# Reading an Antibody Interface on YhbY

The target is YhbY, a ribosome assembly RNA-binding protein from a gammaproteobacterium.

Target sequence: MTLNNPQKKFLRARGHKLNPVVWIGQQGLTDNVLAEIEQALSHHELVKVKIRVGDRELRDQIVAQVAERLAAETVQQTGNMAIYWRRNPEQPKITLP

Starting antibody Fv, heavy (VH) and light (VL) chains, each numbered sequentially from its first residue: VH: DVQLKQSGPGLVQPSQSLSITCTVSGFSLTRHSVHWVRQSPGKGLEWLGVIWSNRTREYNAAFISRLTISKDNSKSQVFFKMNSLQANDTGIYYCGRLNGAFGFAYWGQGTSVTVSS VL: DIQMTQTTSSLSASLGDRVTISCRASQDTVKRSNWYQQKPDGTVKLLIYYLNRLNSGVPSRFSGSGSGTDYSLTISNLEQEDIATYFCQQSLLGPYTFGGGTKLEIK

Structure prediction before any mutation:
């Protein structure tokens, strides 16, 4: 499950053009938000999330919690955006280098 | 080799507290959460709570008023404390780890707890 | 909370049979459903995770399937060692709830 540096670069390039699948706002990381991100990961493998919580420390905690709770790799965190990756071996969508 | 080893008392008097230590090996508590599950005759398997890698805690609402989960990363130990035990808290208590974030692939050996009336 | 329901509490079957154990969730678990085997000695083992993925070391006669809110564990070619209680579980939202279990007995 651990990505090497070439794989991360590849995924970052693809993820840059993505629109966020969900926004995490002032209510923080809710059960519904987690379920939405899970569904997007299972369907797309590479997803972007927007986190607008107004506090950098809280934002970083939410980014880490999403990754841990969903077994996803954080490919990139830039500003209010985080990009996650998780392989779907039954229906692969993205071939890693 | 991933292992979870449990210690703690087997017999508890009513209204007393239960403390169980789960000592882990083969993985780091800084990268993996540890969950707690019990099995009782009346309620079957019940998920009790979790301590995440960053020490964030989540508890089953039925236990939140009397359950505390904590850990010491350097000692590879997770601590389970539940207060005010009643007879229906009798059961087997397990700590467990997920395979990734999916199912509990690793279980402690269990701590049998009897709350005598 | 997501409830997991196993309406069949016990089941009898013959060696060599194909057995299907059912579980229903109160809402879609988005493939985050798991199956466990508890032997009579109390030992619990993960069989199936993420709907249909076989855990390491589990015989291939075990399989998981399902869609939406309905999930199944299938044991093909039942063996004596399969005497156990089987639990479904969801791991999408906390609390990570279990079904009530289905006890499998050999005739």

Every structure and every binding outcome described here is computed by structure prediction; none has been measured.

## VH W52T / VL N52R

The starting design serves as the first running best. In CDR-H2, VH W52 lies against target residues Q65, E68 and R69. In CDR-L2, VL N52 only grazes target E90. This round replaces the tryptophan with threonine and the asparagine with arginine.

The pair is computed to be highly unfavorable, and the running best stands. Neither new residue can be placed reliably against the target. Threonine lacks tryptophan's broad aromatic surface, which may be the larger loss, but the two replacements are not separated here.

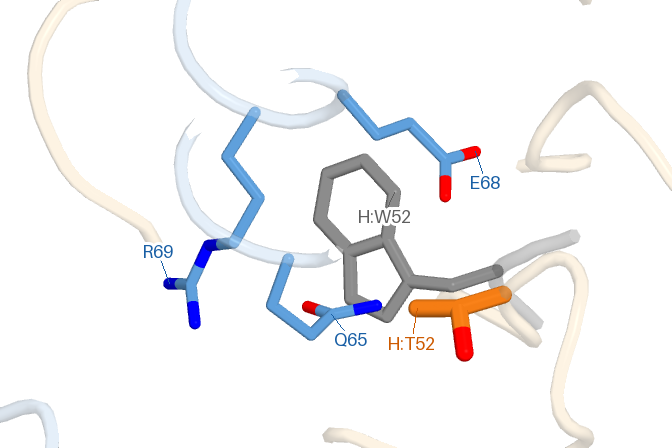
VH W52T laid onto the earlier design's pose, with the old side chain in gray, the new one in orange and target residues Q65, E68 and R69 in blue. Throughout, dashed lines are the polar contacts of just the one model drawn; some don't hold up in repeat predictions, and the text doesn't count them.

## VL L93F

VL L93, in CDR-L3, rests against target D31, near the start of a helix. Phenylalanine takes its place as the only replacement of the round.

The variant comes out ahead in the prediction, so F93 is carried forward. The new ring still meets D31, and no other contact is listed as changing. A larger aromatic side chain can bury more nonpolar surface, which may be the advantage, though the contacts alone don't establish it.

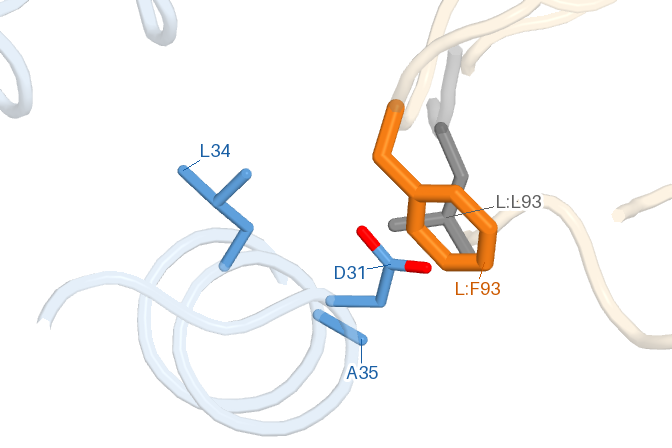
VL L93F, with target residues D31, L34 and A35.

## VH A101L

VH A101 sits in CDR-H3, against target R69, L70 and A71, where a helix gives way to a loop. The replacement is leucine, also nonpolar but considerably larger.

By the model, this variant is much less likely to bind, and A101 stays. Leucine keeps only a marginal touch on A71, and the contacts with R69 and L70 are gone. The likely reason is size: the added bulk does not seem to fit where alanine sat close.

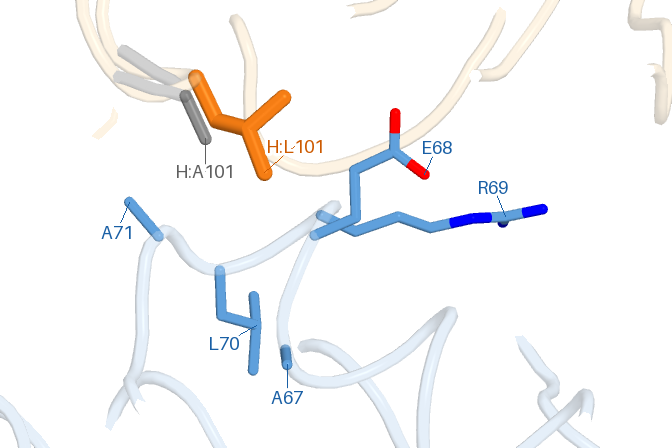
VH A101L, with target residues A67, E68, R69, L70 and A71.

## VH F102P / VL F93I

VH F102, the neighbor of A101 in CDR-H3, lies against target A71 and R86. VL F93 covers D31. The round replaces the first with proline and the second with isoleucine.

The double variant falls far behind in the prediction and is dropped. P102 has no lasting contact with the target, while I93 still reaches D31. VH A101, though unchanged, also loses R69, L70 and A71. Proline removes an aromatic ring and restricts the backbone, so a disturbed CDR-H3 is a plausible cause, but the share owed to F93I remains unknown.

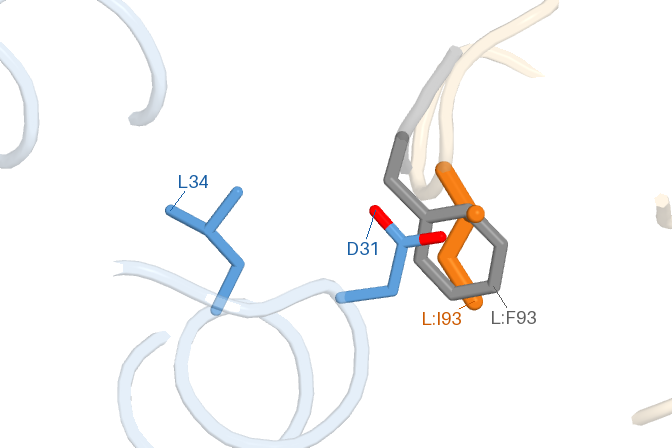
VL F93I, with target residues D31 and L34.

## VL R32H / VL G94L

VL R32, in CDR-L1, forms a salt bridge with target E38, lies along E38 and L70, and hydrogen-bonds to the backbone of L70. It also sits close to target R86, another positive charge. VL G94, in CDR-L3, has no lasting contact. Histidine replaces the arginine, and leucine replaces the glycine.

This pair is expected to enhance affinity, and both replacements join the running best. H32 keeps a hydrogen bond and close contact with E38, and L94 now covers target R69. Nearby, VL L92 gains L34 and a backbone hydrogen bond to R69 but leaves E38, while F93 adds A35. There are costs: VH N54 loses its hydrogen bond to Q65, and VH E58 its salt bridge with R69. Less positive charge beside R86 may help, but the gain belongs to the pair.

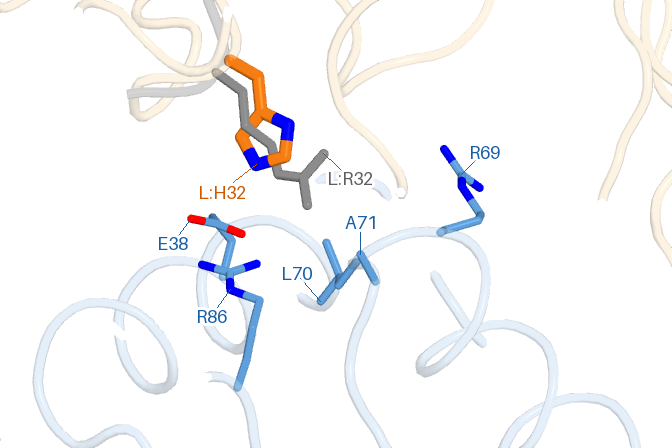
VL R32H, with target residues E38, R69, L70, A71 and R86.

## VH S53A / VL Y50E

VH S53, in CDR-H2, hydrogen-bonds to target E68 through both its backbone and its side chain. VL Y50, in CDR-L2, hydrogen-bonds to target E38 and R86 and lies against E38. The replacements are alanine and glutamate.

Together they are expected to reduce affinity severely, so neither is kept. The model cannot settle either new residue on the target. Alanine has no side-chain hydroxyl to bond with E68, and glutamate brings negative charge toward E38; either could hurt, and the round does not say which matters more.

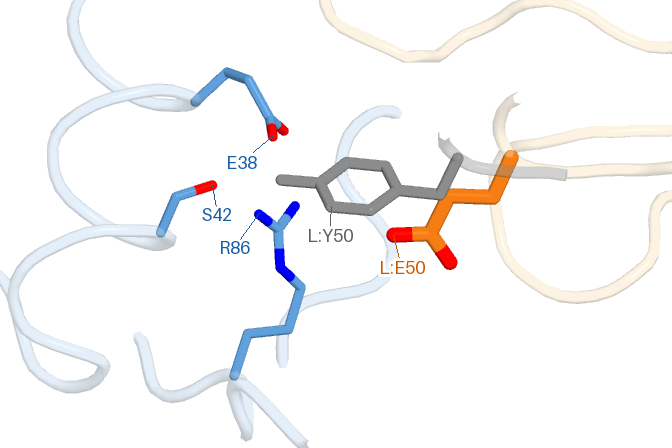
VL Y50E, with target residues E38, S42 and R86.

## VH R57I / VH A101L

VH R57, in CDR-H2, has no lasting contact with the target. VH A101 still covers R69, L70 and A71. Isoleucine replaces the arginine, and A101L returns, now alongside VL F93, H32 and L94.

The prediction finds essentially no difference, and the running best is unchanged. I57 also stays clear of the target, and L101 again only brushes A71. This time VH F102 picks up target L70, which may offset the lost alanine contacts.

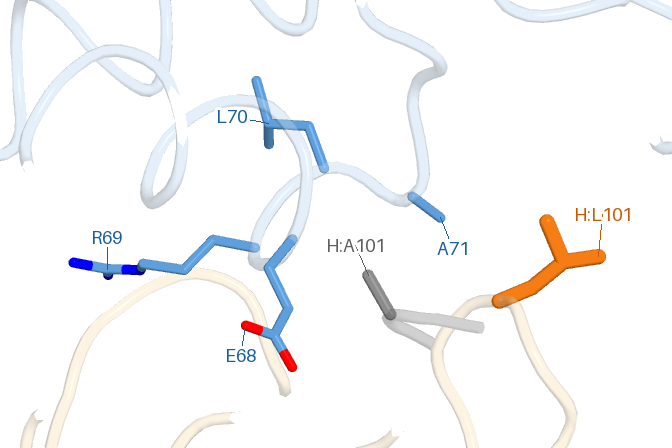
VH A101L, with target residues E68, R69, L70 and A71.

## VH S33N / VH F102L / VL V30F

VH S33, in CDR-H1, makes a backbone hydrogen bond to target E68. VH F102 meets A71 and R86. VL V30, in CDR-L1, lies against E38 and Q39. Asparagine, leucine and phenylalanine replace them.

The triple variant is less likely to bind, by the model, and is set aside. N33 makes only slight contact with E68, L102 loses the target, and F30 trades E38 for A35 while keeping Q39. VH S53 also loses its backbone hydrogen bond to E68. Weaker polar contact with E68 and the missing aromatic ring at 102 are both reasonable suspects.

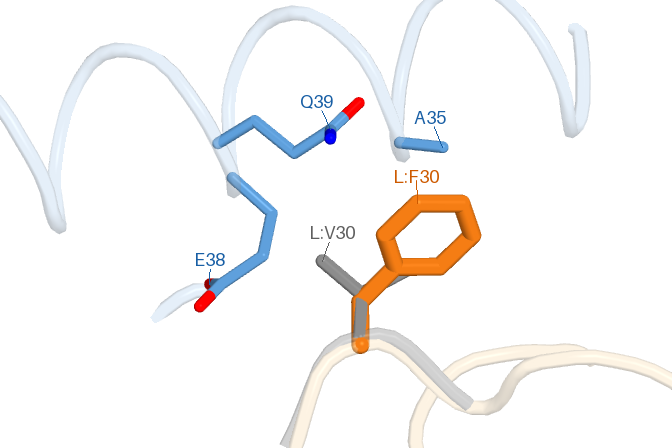
VL V30F, with target residues A35, E38 and Q39.

## VH S53H

Here VH S53, with its backbone and side-chain hydrogen bonds to target E68, is replaced alone, by histidine.

The variant comes out behind in the prediction, and serine stays. H53 still hydrogen-bonds to E68 through its side chain, and VH S33 adds a side-chain hydrogen bond to the same residue, but the backbone bond at 53 is lost. Histidine's greater bulk may be what costs that close backbone approach.

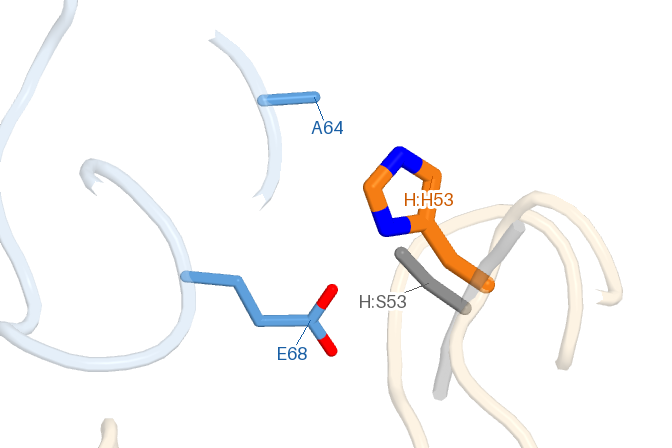
VH S53H, with target residues A64 and E68.

## VH A101V / VL L92W

VH A101 holds its place against R69, L70 and A71. VL L92, in CDR-L3, touches target L34 and makes a backbone hydrogen bond to R69. Valine replaces the alanine, and tryptophan the leucine.

The pair is computed to be highly unfavorable, and neither is adopted. Neither new side chain has a dependable position at the interface. Both are larger than the residues they replace, so crowding is a fair inference, with the blame undivided.

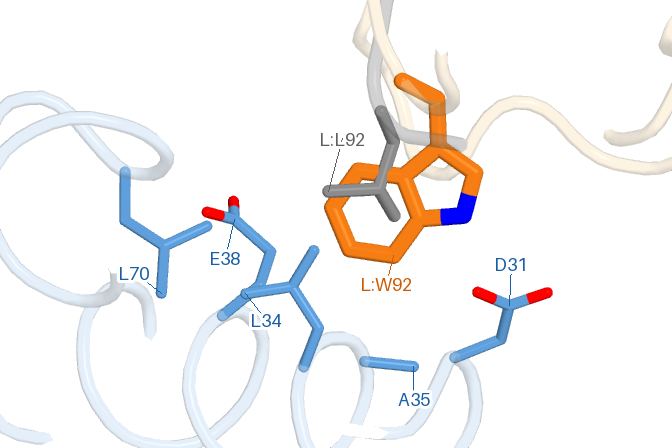
VL L92W, with target residues D31, L34, A35, E38 and L70.

## VH N54F / VL H32R / VL R53K

VH N54, in CDR-H2, no longer has a lasting target contact. VL H32 hydrogen-bonds to E38 and lies against it. VL R53, in CDR-L2, covers P89 and E90 and forms a salt bridge with E90. Phenylalanine, arginine and lysine are the replacements.

By the model, the trio is much less likely to bind, and the running best holds. Yet the contacts look rich: F54 reaches A64, Q65 and E68; R32 regains its salt bridge with E38 and bonds to the backbones of R69 and L70; and K53 keeps its salt bridge with E90 but leaves P89. VL L92 loses L34. R32 also returns positive charge to the neighborhood of R86, a possible penalty, though the contacts don't fully explain so large a drop.

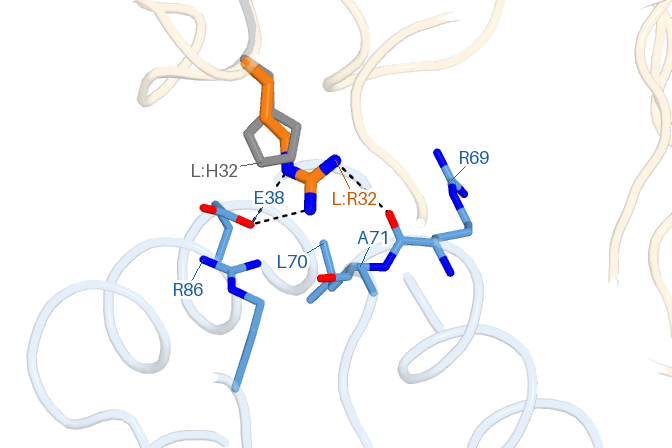
VL H32R, with target residues E38, R69, L70, A71 and R86.

## VH A101L, without R57I

The alanine that covers R69, L70 and A71 is once more replaced by leucine, now as the sole change to the running best.

The result is level with the running best, and alanine is retained. L101 makes slight contact with A71, and VH F102 gains L70, as it did when R57I was present. The shift in F102 may compensate for what 101 gives up.

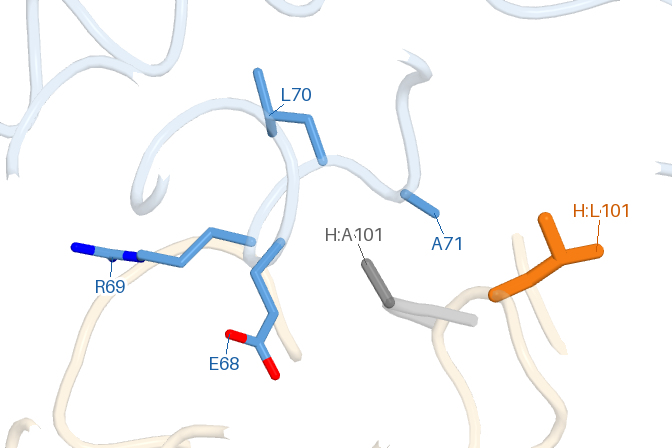
VH A101L, with target residues E68, R69, L70 and A71.

## VH W52R / VL R53Q / VL L92F

VH W52 spans Q65, E68 and R69. VL R53 covers P89 and E90, with a salt bridge to E90. VL L92 touches L34 and bonds through its backbone to R69. They become arginine, glutamine and phenylalanine.

The combination is expected to reduce affinity greatly, and it is rejected. F92 actually gains A35, E38 and L70, and VL K31 forms a salt bridge with E90. But R52 loses Q65 and sits near target R69, Q53 keeps only P89, and VH A101 and F102 lose R69 and A71 respectively. Placing one arginine near another is a likely liability, though three replacements share the result.

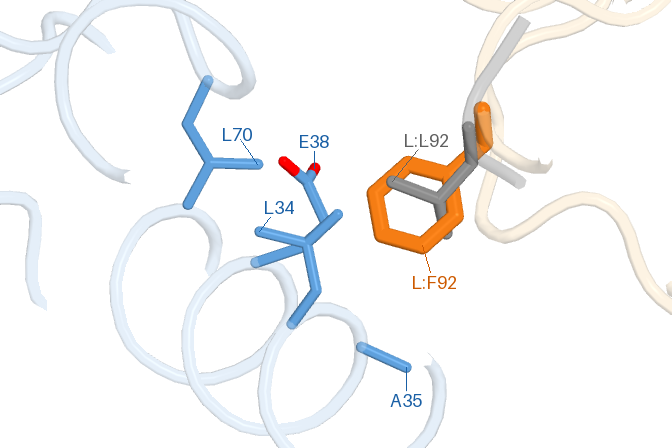
VL L92F, with target residues L34, A35, E38 and L70.

## VL R53S

VL R53, with its salt bridge to target E90 and its contact with P89, is replaced alone, by serine.

This is computed to be unfavorable, and arginine remains. S53 just reaches E90. VL K31 forms a salt bridge with E90, but that evidently does not make up the difference. Serine is short and uncharged, so it can replace neither arginine's reach nor its charge.

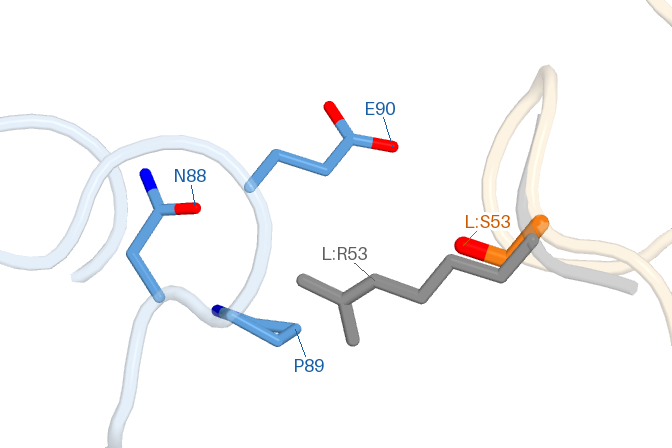
VL R53S, with target residues N88, P89 and E90.

## VH S33K

VH S33 offers its backbone hydrogen bond to target E68. Lysine, whose positive charge is opposite to that of E68, replaces it alone.

The variant falls far behind in the prediction, and serine stays. K33 has no trustworthy placement on the target. Opposite charge is evidently not enough here; the longer side chain may be too bulky for a spot that suits serine.

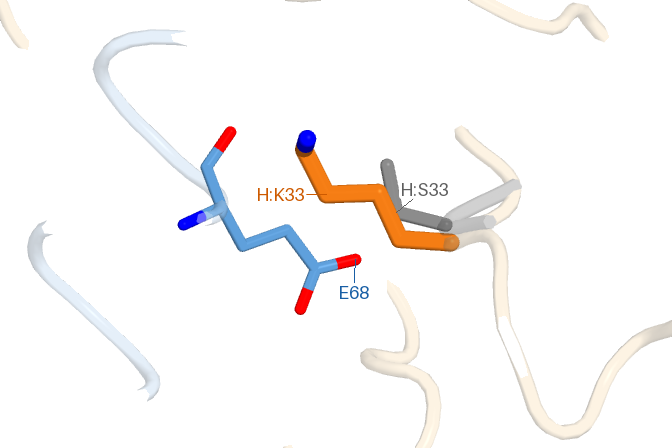
VH S33K laid onto the earlier design's pose, with target residue E68.

## VH T56V / VH A105G / VL V30L

VH T56, in CDR-H2, has only a faint contact with target Q65. VH A105, in CDR-H3, has no lasting one. VL V30 lies against E38 and Q39. Valine, glycine and leucine replace them.

The trio is more likely to bind, by the model, and all three are carried forward. V56 settles against Q61, G105 still makes no lasting contact, and L30 adds A35 to E38 and Q39. VL K31 gains a salt bridge with E90, and VL N52 a hydrogen bond to it. VH A101 gives up R69, L70 and A71, while F102 gains L70. Leucine's extra nonpolar reach toward A35 may contribute, but no single replacement can claim the gain.

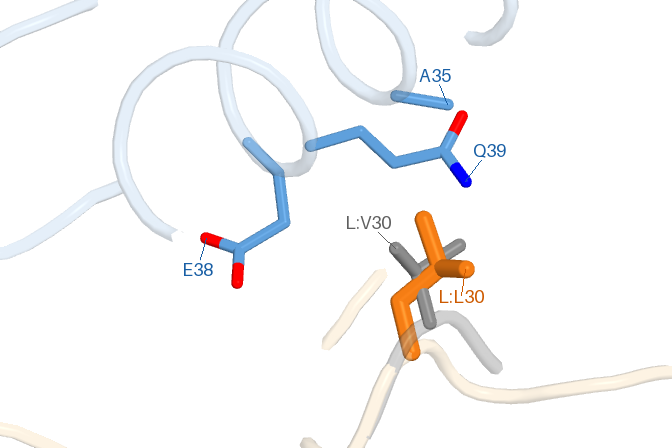
VL V30L, with target residues A35, E38 and Q39.

## The overall best design

The last running best is the overall best, and it is predicted to bind far better than the start. It carries VH T56V and A105G with VL V30L, R32H, L93F and G94L.

Final design: VH: DVQLKQSGPGLVQPSQSLSITCTVSGFSLTRHSVHWVRQSPGKGLEWLGVIWSNRVREYNAAFISRLTISKDNSKSQVFFKMNSLQANDTGIYYCGRLNGAFGFGYWGQGTSVTVSS VL: DIQMTQTTSSLSASLGDRVTISCRASQDTLKHSNWYQQKPDGTVKLLIYYLNRLNSGVPSRFSGSGSGTDYSLTISNLEQEDIATYFCQQSLFLPYTFGGGTKLEIK

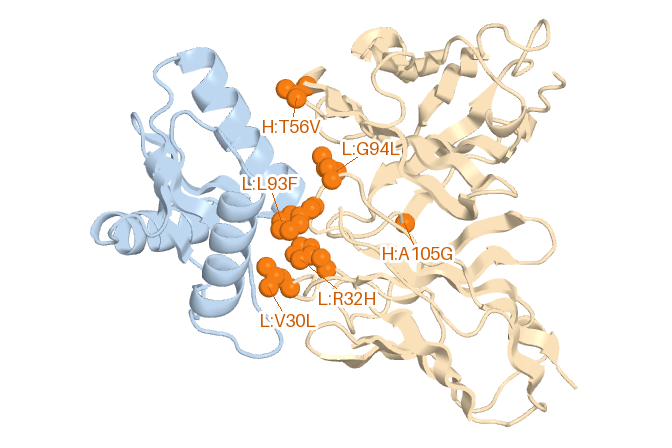
The whole final complex, with the target in pale blue, the binder in pale orange and the side chains that differ from the start as orange spheres.

## What this target wants from a binder

Around target E68, the predictions favor small serines at VH 33 and 53, which let the backbone hydrogen-bond. Lysine at 33 and histidine at 53 each fail alone. Beside them, VH 52 favors tryptophan's broad aromatic surface over Q65, E68 and R69; threonine and arginine both appear in losing combinations.

At L70 and A71, phenylalanine at VH 102 looks valuable, since proline and leucine there accompany losses. VH 101 depends on its surroundings: leucine is costly in the earlier background but neutral later, so alanine is the safer choice.

Along the helix containing D31, L34, A35 and E38, the light chain is favored to present nonpolar side chains. Phenylalanine at VL 93 is supported on its own. Leucine at VL 30 and 94 is supported only within winning combinations. At VL 92, leucine has the better record, as both larger aromatics occur in losing groups.

Near E38 and R86, the predictions favor histidine at VL 32 and tyrosine at VL 50, which can form hydrogen bonds. Extra positive charge near R86, or negative charge near E38, looks risky, though no replacement isolates either effect. At the loop with P89 and E90, arginine at VL 53 is favored over serine, and VL K31 can supply a salt bridge to E90.

The broader lesson is to match charge, size and aromaticity together: an opposite charge or a longer list of contacts does not by itself predict a better binder.